A protein surface that mixes charged and nonpolar side chains sets a binder two tasks at once: it must cover the greasy groups, and it must leave every charge either paired or open to water. The target here, a TerB family tellurite resistance protein from a Bacteroidales bacterium, presents such a surface. All structures and binding changes described below are computed, and none is measured in the lab.

Target sequence: MNDISMVELEKHLRLKARKEEIHKLEAFVEKVCDQFNIYHSYFGNILFSVSEAFEFAISEKGDRLKYIDVYFESRPHGLVFKVSLSDRFLEIAALFQDDVDKALEAEEISDSERSMVMIRMLSDEVNFDAKTELMEMVFYITSINQHLTRERIRLLDEYFEKINIKKPA

Starting minibinder, 67 residues: NIVISFNINNLAEAAKEDPSVKKLLELLVIVLEEQKEFRKRYSKKDDSTKIREKAYDDLIKRIKELL

Folding the sequences together gives this model.
Amino acid sequence: MNDISMVELEKHLRLKARKEEIHKLEAFVEKVCDQFNIYHSYFGNILFSVSEAFEFAISEKGDRLKYIDVYFESRPHGLVFKVSLSDRFLEIAALFQDDVDKALEAEEISDSERSMVMIRMLSDEVNFDAKTELMEMVFYITSINQHLTRERIRLLDEYFEKINIKKPA
Amino acid sequence: NIVISFNINNLAEAAKEDPSVKKLLELLVIVLEEQKEFRKRYSKKDDSTKIREKAYDDLIKRIKELL
Repeated sequence: MNDISMVELEKHLRLKARKEEIHKLEAFVEKVCDQFNIYHSYFGNILFSVSEAFEFAISEKGDRLKYIDVYFESRPHGLVFKVSLSDRFLEIAALFQDDVDKALEAEEISDSERSMVMIRMLSDEVNFDAKTELMEMVFYITSINQHLTRERIRLLDEYFEKINIKKPA
Repeated sequence: NIVISFNINNLAEAAKEDPSVKKLLELLVIVLEEQKEFRKRYSKKDDSTKIREKAYDDLIKRIKELL
């Protein structure tokens, strides 16, 4: 049980849809970033974006949402964190299409609208996958420090080789 | 599939010419400072607390440098 749980916690975290679960999410993000030598302001970009996405999913949930799933995966040039939106997927995806200017023109913006703008500003990409109903936040490895970028690429490759995650073709 | 990006680095040059973008970046600083303090209350106090606080401080500093 512990060995299986440790492997799954490196790639997938299931949280109760409650604010108190935030410390589990923070620990998950910290473990991933630490393994890829991501610190300082770029760790902040990732931590804040993913944390806001979790709180945003809670604030936009109906009474039916009990769990929020968070996934991590790598891509050739970046780290990806994914958050489940479930039955709120289309509504939330539509809110993310709103222009920044609309948010500034409102006399009062909701916490949810503020969170959406902030996630867009701190993530390198925000993608909505209709097949899985996941919001994806992509963080390019090359965004901050070129000296550390080579180290992070090396660590990313080693990490996924060590845990025996084989990508098809 | 829907791909959306308004990355803060892409907005930095616009902030020099557009007061609305500059105000948005200033709001982001305020939100980060508030969230840093809010997270202290809900997060377990542990060895990672200093690392998280530094992450917020470093990010805030970066945004201020873009302004």

Each variant is built on, and compared with, the best design so far, called the reference. Substitutions always refer to the binder. The first reference is the starting design, which has no reliably predicted position on the target.

In simulations of the complex, the variant with V3K and S48W is predicted to bind less favorably than the reference. A positive charge enters the N-terminal loop and a bulky indole enters helix 3. Neither design docks convincingly, so contacts cannot explain the decline.

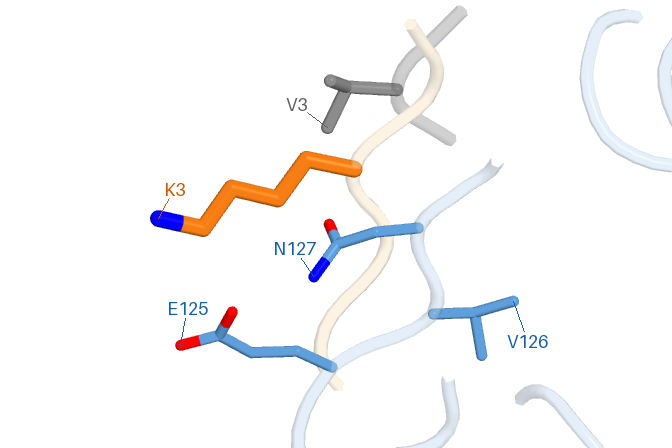
V3K with target E125, V126 and N127, with the old side chain in gray, the new one in orange and target residues in blue. In every panel, a dashed line is a polar contact in that particular model; the description keeps to bonds found in a majority of the models.

As long as I4T and L28Y are included, the binder is predicted to underperform the reference. Both replace aliphatic side chains with hydroxyl-bearing ones, in the N-terminal loop and helix 2 respectively. The placement remains uncertain, and neither is kept.

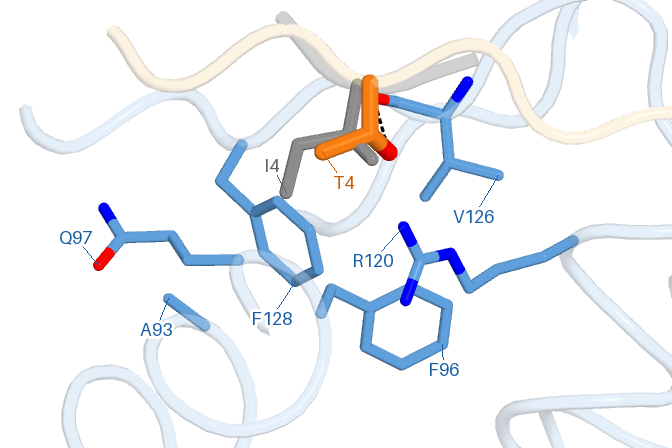
I4T with target residues including F96, R120, V126 and F128.

Swap in Y42K and R52K, and the design ends up a weaker predicted binder. Lysine replaces an aromatic ring in helix 2 and a guanidinium-bearing side chain in helix 3. Without a dependable model of either complex, no particular interaction can be blamed.

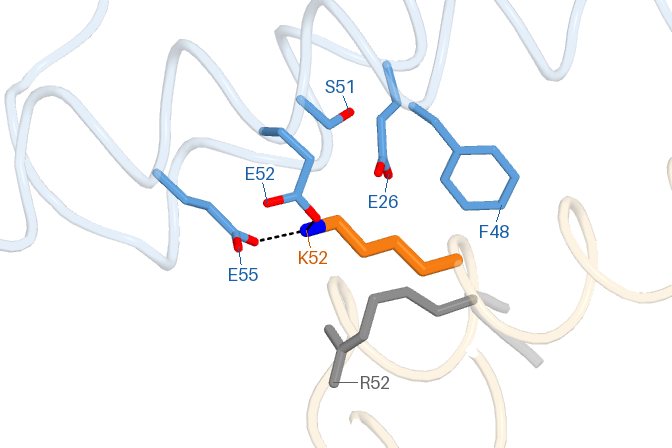
R52K with target E26, F48, S51, E52 and E55.

When modelled with the target, the variant with F6I and Q35L is predicted to bind less favorably than the reference. Helix 1 gives up a ring and helix 2 an amide, both for branched hydrocarbons. The binder still finds no clear site, leaving the cause unresolved.

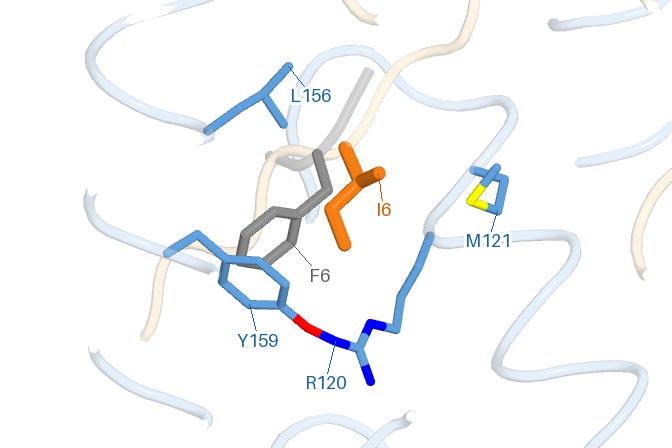
F6I with target R120, M121, L156 and Y159.

With R39N and S43L included, the binder is expected to fall short of the reference. The pair removes a positive charge from helix 2 and a hydroxyl from the following loop. There are again no trustworthy contacts to compare, and the starting design remains the reference.

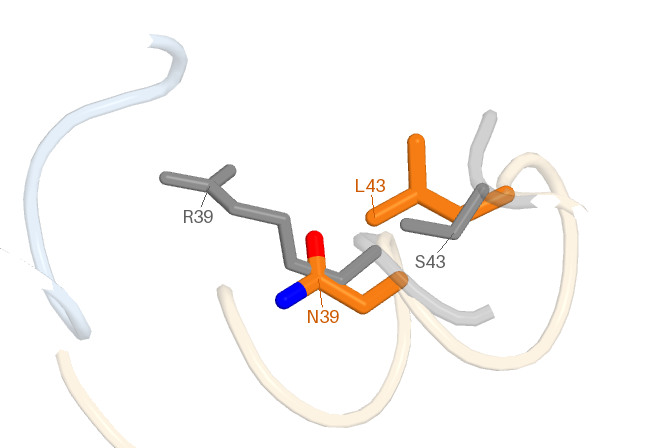
R39N and S43L, with no target residue close enough to be drawn.

Swap in V31Y and D58E, and the design becomes a stronger predicted binder. Both positions now have definite partners. In helix 2, Y31 lies against target F48, E52, R114 and M118 and hydrogen bonds to that glutamate. In helix 3, E58 rests on target H40 and S41 and hydrogen bonds to the histidine. Tyrosine plausibly suits its mixed patch by offering both a ring and a hydroxyl, while glutamate reaches one methylene farther than aspartate. Their contributions cannot be separated, and both pass into the new reference.

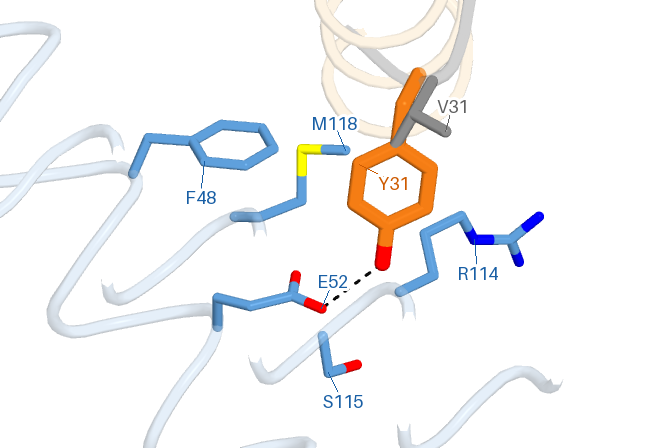
V31Y with target F48, E52, R114, S115 and M118.

In simulations, the Y42E variant has less favorable predicted binding than the reference. Binder Y42, in helix 2, lies against target K19 and E20, whereas the variant cannot be placed reliably. Glutamate could in principle pair with the lysine, but it lacks the ring's broad packing surface and may be repelled by target E20.

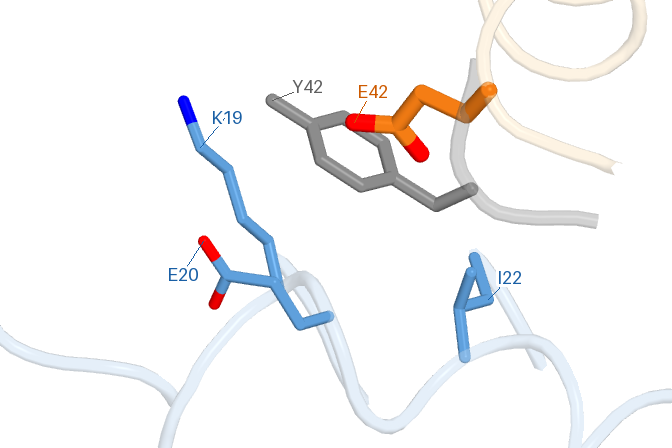
Y42E with target K19, E20 and I22.

As long as E58I is present, the binder is predicted to trail the reference by a wide margin. Binder E58 contacts target H40 and S41, and isoleucine cannot reproduce its hydrogen bond to the histidine. The whole docking arrangement becomes uncertain. This suggests that the position needs a polar acceptor, although it does not show that D58E alone produced the earlier gain.

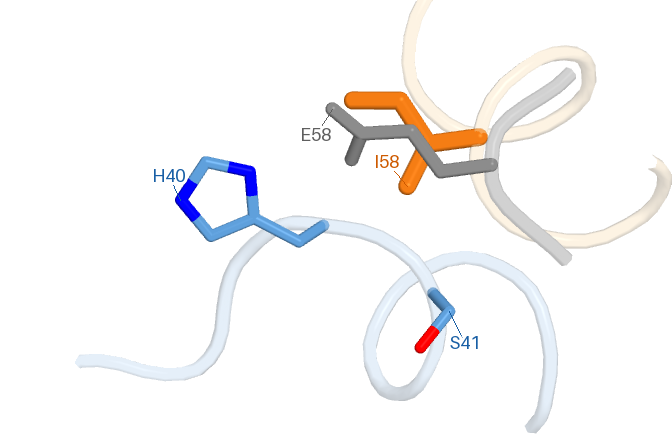
E58I with target H40 and S41.

Introduce N10Q and A14F, and predicted binding weakens. In the reference these helix 1 positions are peripheral: N10 only grazes target I153, and A14 has no persistent partner. With both enlarged, the binder loses its defined placement, a result that such sparse contacts do not explain.

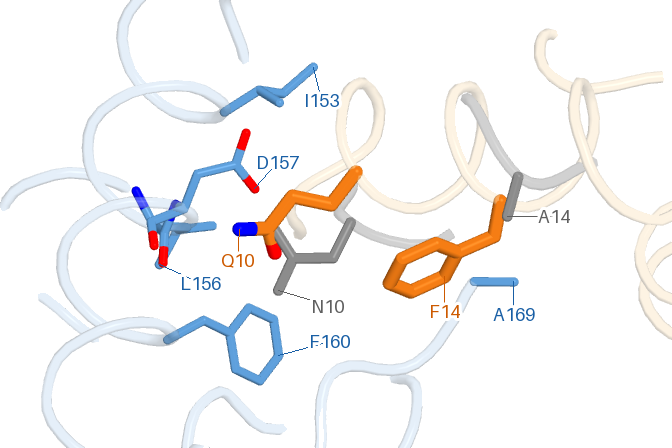
N10Q and A14F with target I153, L156, D157, F160 and A169.

In the modelled complex, the R52Y variant is predicted to bind far less favorably than the reference. From helix 3, binder R52 forms salt bridges with target E26 and E30 and lies against target L47. The tyrosine variant has no settled position. A neutral ring cannot balance these acids, so lost charge pairing is a likely cause. The earlier R52K kept the charge, but it came with another substitution in a poorly placed design and says little about this contact.

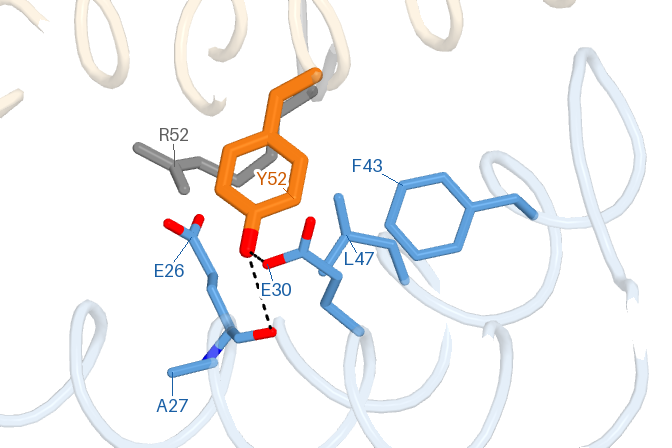
R52Y with target E26, A27, E30, F43 and L47.

With I2P and I4S included, the binder is predicted to outbind the reference. In the N-terminal loop, I2 only brushes target V126 and N127, and I4 is similarly marginal at target R120. Afterward, P2 sits against target E125, S4 lightly touches target D124 and Y140, and binder N7 gains a hydrogen bond to the backbone of target S123. Proline may stiffen the loop, and serine may be easier to leave exposed than isoleucine. Neither is tested alone, and both are carried forward.

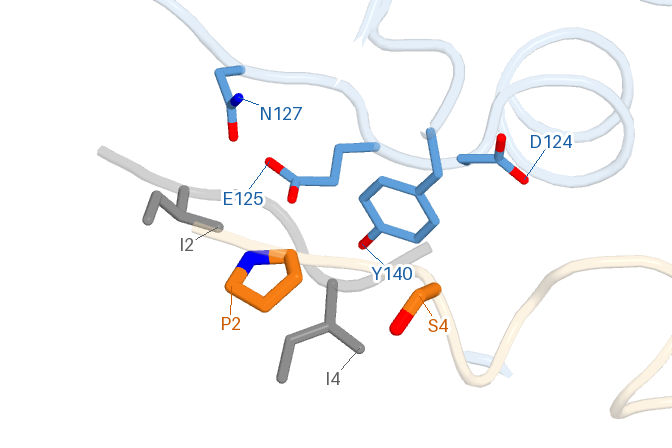
I2P and I4S with target D124, E125, N127 and Y140.

Swap in F6Q, and the design ends up a much stronger predicted binder. F6, in helix 1, lies against target V100 and R120. With glutamine there the binder shifts, and Q6 packs against target Y140 while its backbone hydrogen bonds to target D124. Binder V3 leaves target R120, and hydrogen bonds from binder N7 and I8 to the backbone of target S123 and M121, respectively, disappear. In exchange, binder P2 meets target Y42, and the backbones of binder V3 and S5 hydrogen bond to target S41 and N45. Because the new hydrogen bonds use the binder's main chain, the benefit probably comes from reseating the whole segment, which phenylalanine may have held in a poorer arrangement. This variant becomes the reference.

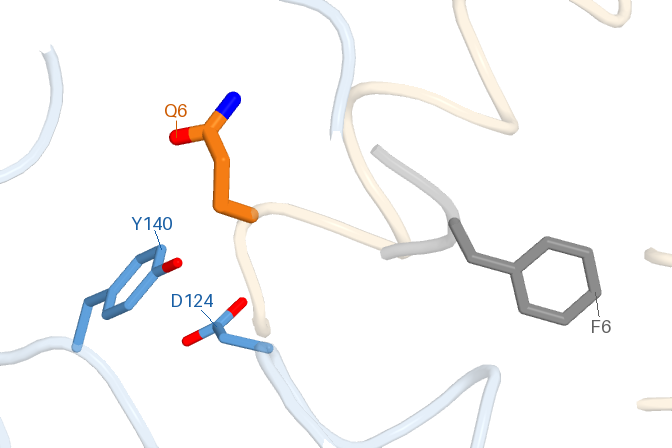
F6Q with target D124 and Y140.

In simulations, the variant with L28Y and Y42N has far less favorable computed binding than the reference. Within helix 2, L28 covers target M118 and M121, and Y42 lies against target K19. The variant no longer docks in a defined way. Tyrosine may be too bulky or polar for the methionine patch, and asparagine too short to cover the lysine. Both ideas agree with earlier variants at these positions, but either substitution could dominate.

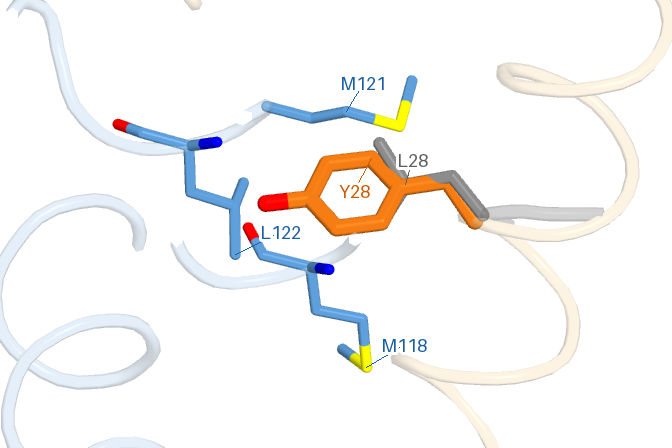
L28Y with target M118, M121 and L122.

As long as N1S and V3L are included, the binder is expected to underperform the reference greatly. Binder N1 hydrogen bonds to the backbone of target N37, and the V3 backbone bonds to target S41 and the main chain of target Y42. In the variant, S1 merely skims target D101 and R120, while L3 lies on target V100 and R120. Binder P2 and S5 also lose contacts, although L59 gains one with target L122. The larger leucine may draw the loop toward a competing patch, but the loss of the asparagine could matter too.

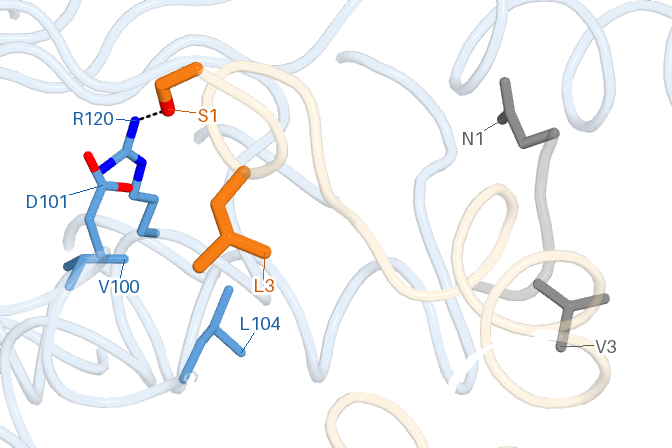
N1S and V3L with target V100, D101, L104 and R120.

Swap in Y56L, and the design ends up a much weaker predicted binder. In helix 3, Y56 spans target L47 and F48, whereas leucine retains only the latter. The binder shifts, P2 parts from target Y42, and S5 loses its hydrogen bonds to target N45 and L122. The ring's reach appears to help set an orientation on which the N-terminal loop depends.

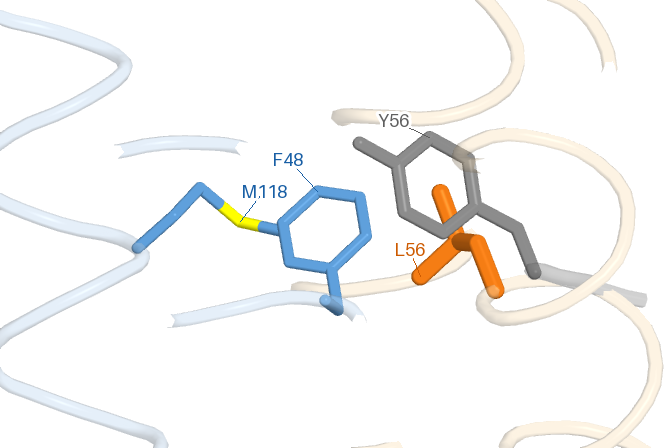
Y56L with target F48 and M118.

Modelled against the target, the variant with L59S and R62V is expected to bind far less favorably than the reference. In helix 3, L59 rests on target N45 and R62 has no lasting partner. The new S59 hydrogen bonds to that asparagine and contacts target S41 and F48, while V62 just reaches target S41. The binder moves, however, and although S5 gains a bond to the backbone of target D124, the N-terminal loop loses contacts with target S41, Y42 and N45. The new polar interactions apparently do not repay that disruption.

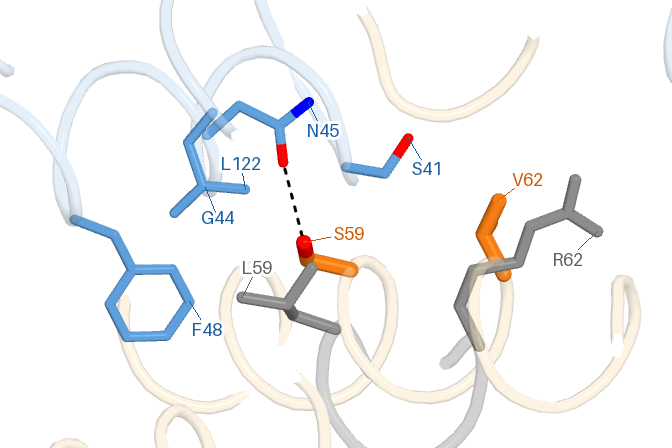
L59S and R62V with target S41, G44, N45, F48 and L122.

With A14L and Y56L included, the binder is predicted to fall far behind the reference. L14 reaches target I144, where alanine had no regular contact, and position 56 exchanges target L47 for M118 while keeping target F48. Binder L59 also meets target L122. Yet the binder shifts, and the loop again loses its contacts with target S41, Y42 and N45. The resemblance to Y56L alone suggests that extra packing from helix 1 cannot replace the tyrosine.

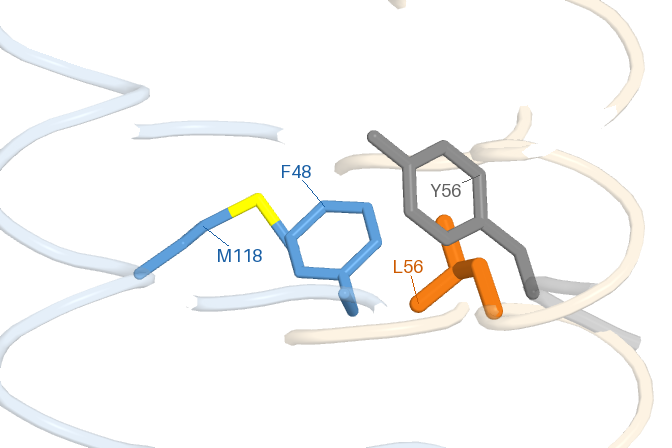
Y56L with target F48 and M118.

Introduce S5E, and predicted binding becomes much weaker. Binder S5 ties two parts of the target together, bonding through its backbone to target N45 and through its hydroxyl to the backbone of target L122. Glutamate makes only glancing contact with target Y140. Neighboring P2, V3 and Q6 lose interactions as well, and a new contact between binder L28 and target L122 does not compensate. A long, charged side chain probably cannot fit where serine does, nor can it donate the same hydrogen bond.

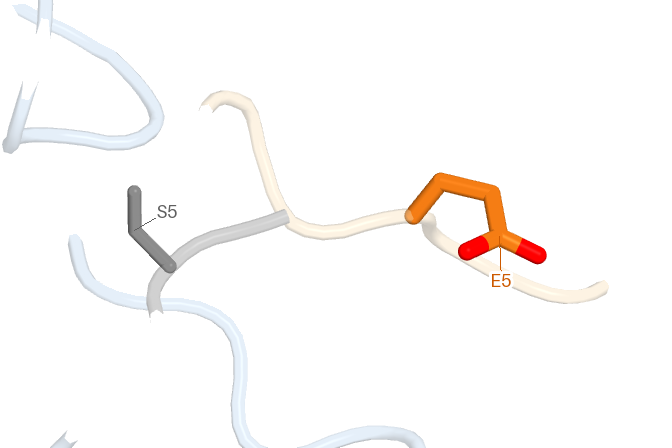
S5E, with no target residue close enough to be drawn.

The best design overall carries I2P, I4S, F6Q, V31Y and D58E. It is predicted to bind far better than the starting design, and its interface is modelled with confidence.

Final sequence: NPVSSQNINNLAEAAKEDPSVKKLLELLVIYLEEQKEFRKRYSKKDDSTKIREKAYDELIKRIKELL

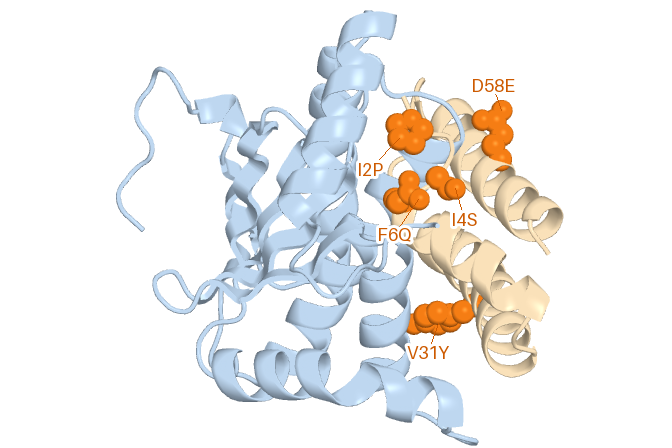
The final complex, with the target in pale blue, the binder in pale orange and side chains that differ from the start as orange spheres.

The predictions favor a binder whose N-terminal segment lays its backbone against target S41, Y42, N45 and D124. The preferred combination has asparagine at position 1, proline at 2, valine at 3, small serines at 4 and 5, and glutamine in place of phenylalanine at 6. Single substitutions support the choices at positions 5 and 6 most directly.

The nonpolar part of the modelled interface calls for aliphatic side chains at binder positions 8, 11, 24, 25, 28 and 32, gathered around target M118 and M121, although most of these are untested. Tyrosines extend the cover, with binder Y31 on target R114 and M118, binder Y42 on target K19, and binder Y56 across target L47 and F48. Around this packing, the predictions favor matched polar groups, notably arginine at 52 for target E26 and E30 and glutamate at 58 for target H40. The final model also pairs binder R39 with target E52 and E55, and binder E34 with target R114.

The predictions disfavor glutamate at binder positions 5 and 42, isoleucine or tyrosine in place of the charges at 58 and 52 respectively, and leucine in place of the ring at 56. More generally, they disfavor new local contacts that come at the cost of the N-terminal segment's backbone hydrogen bonds.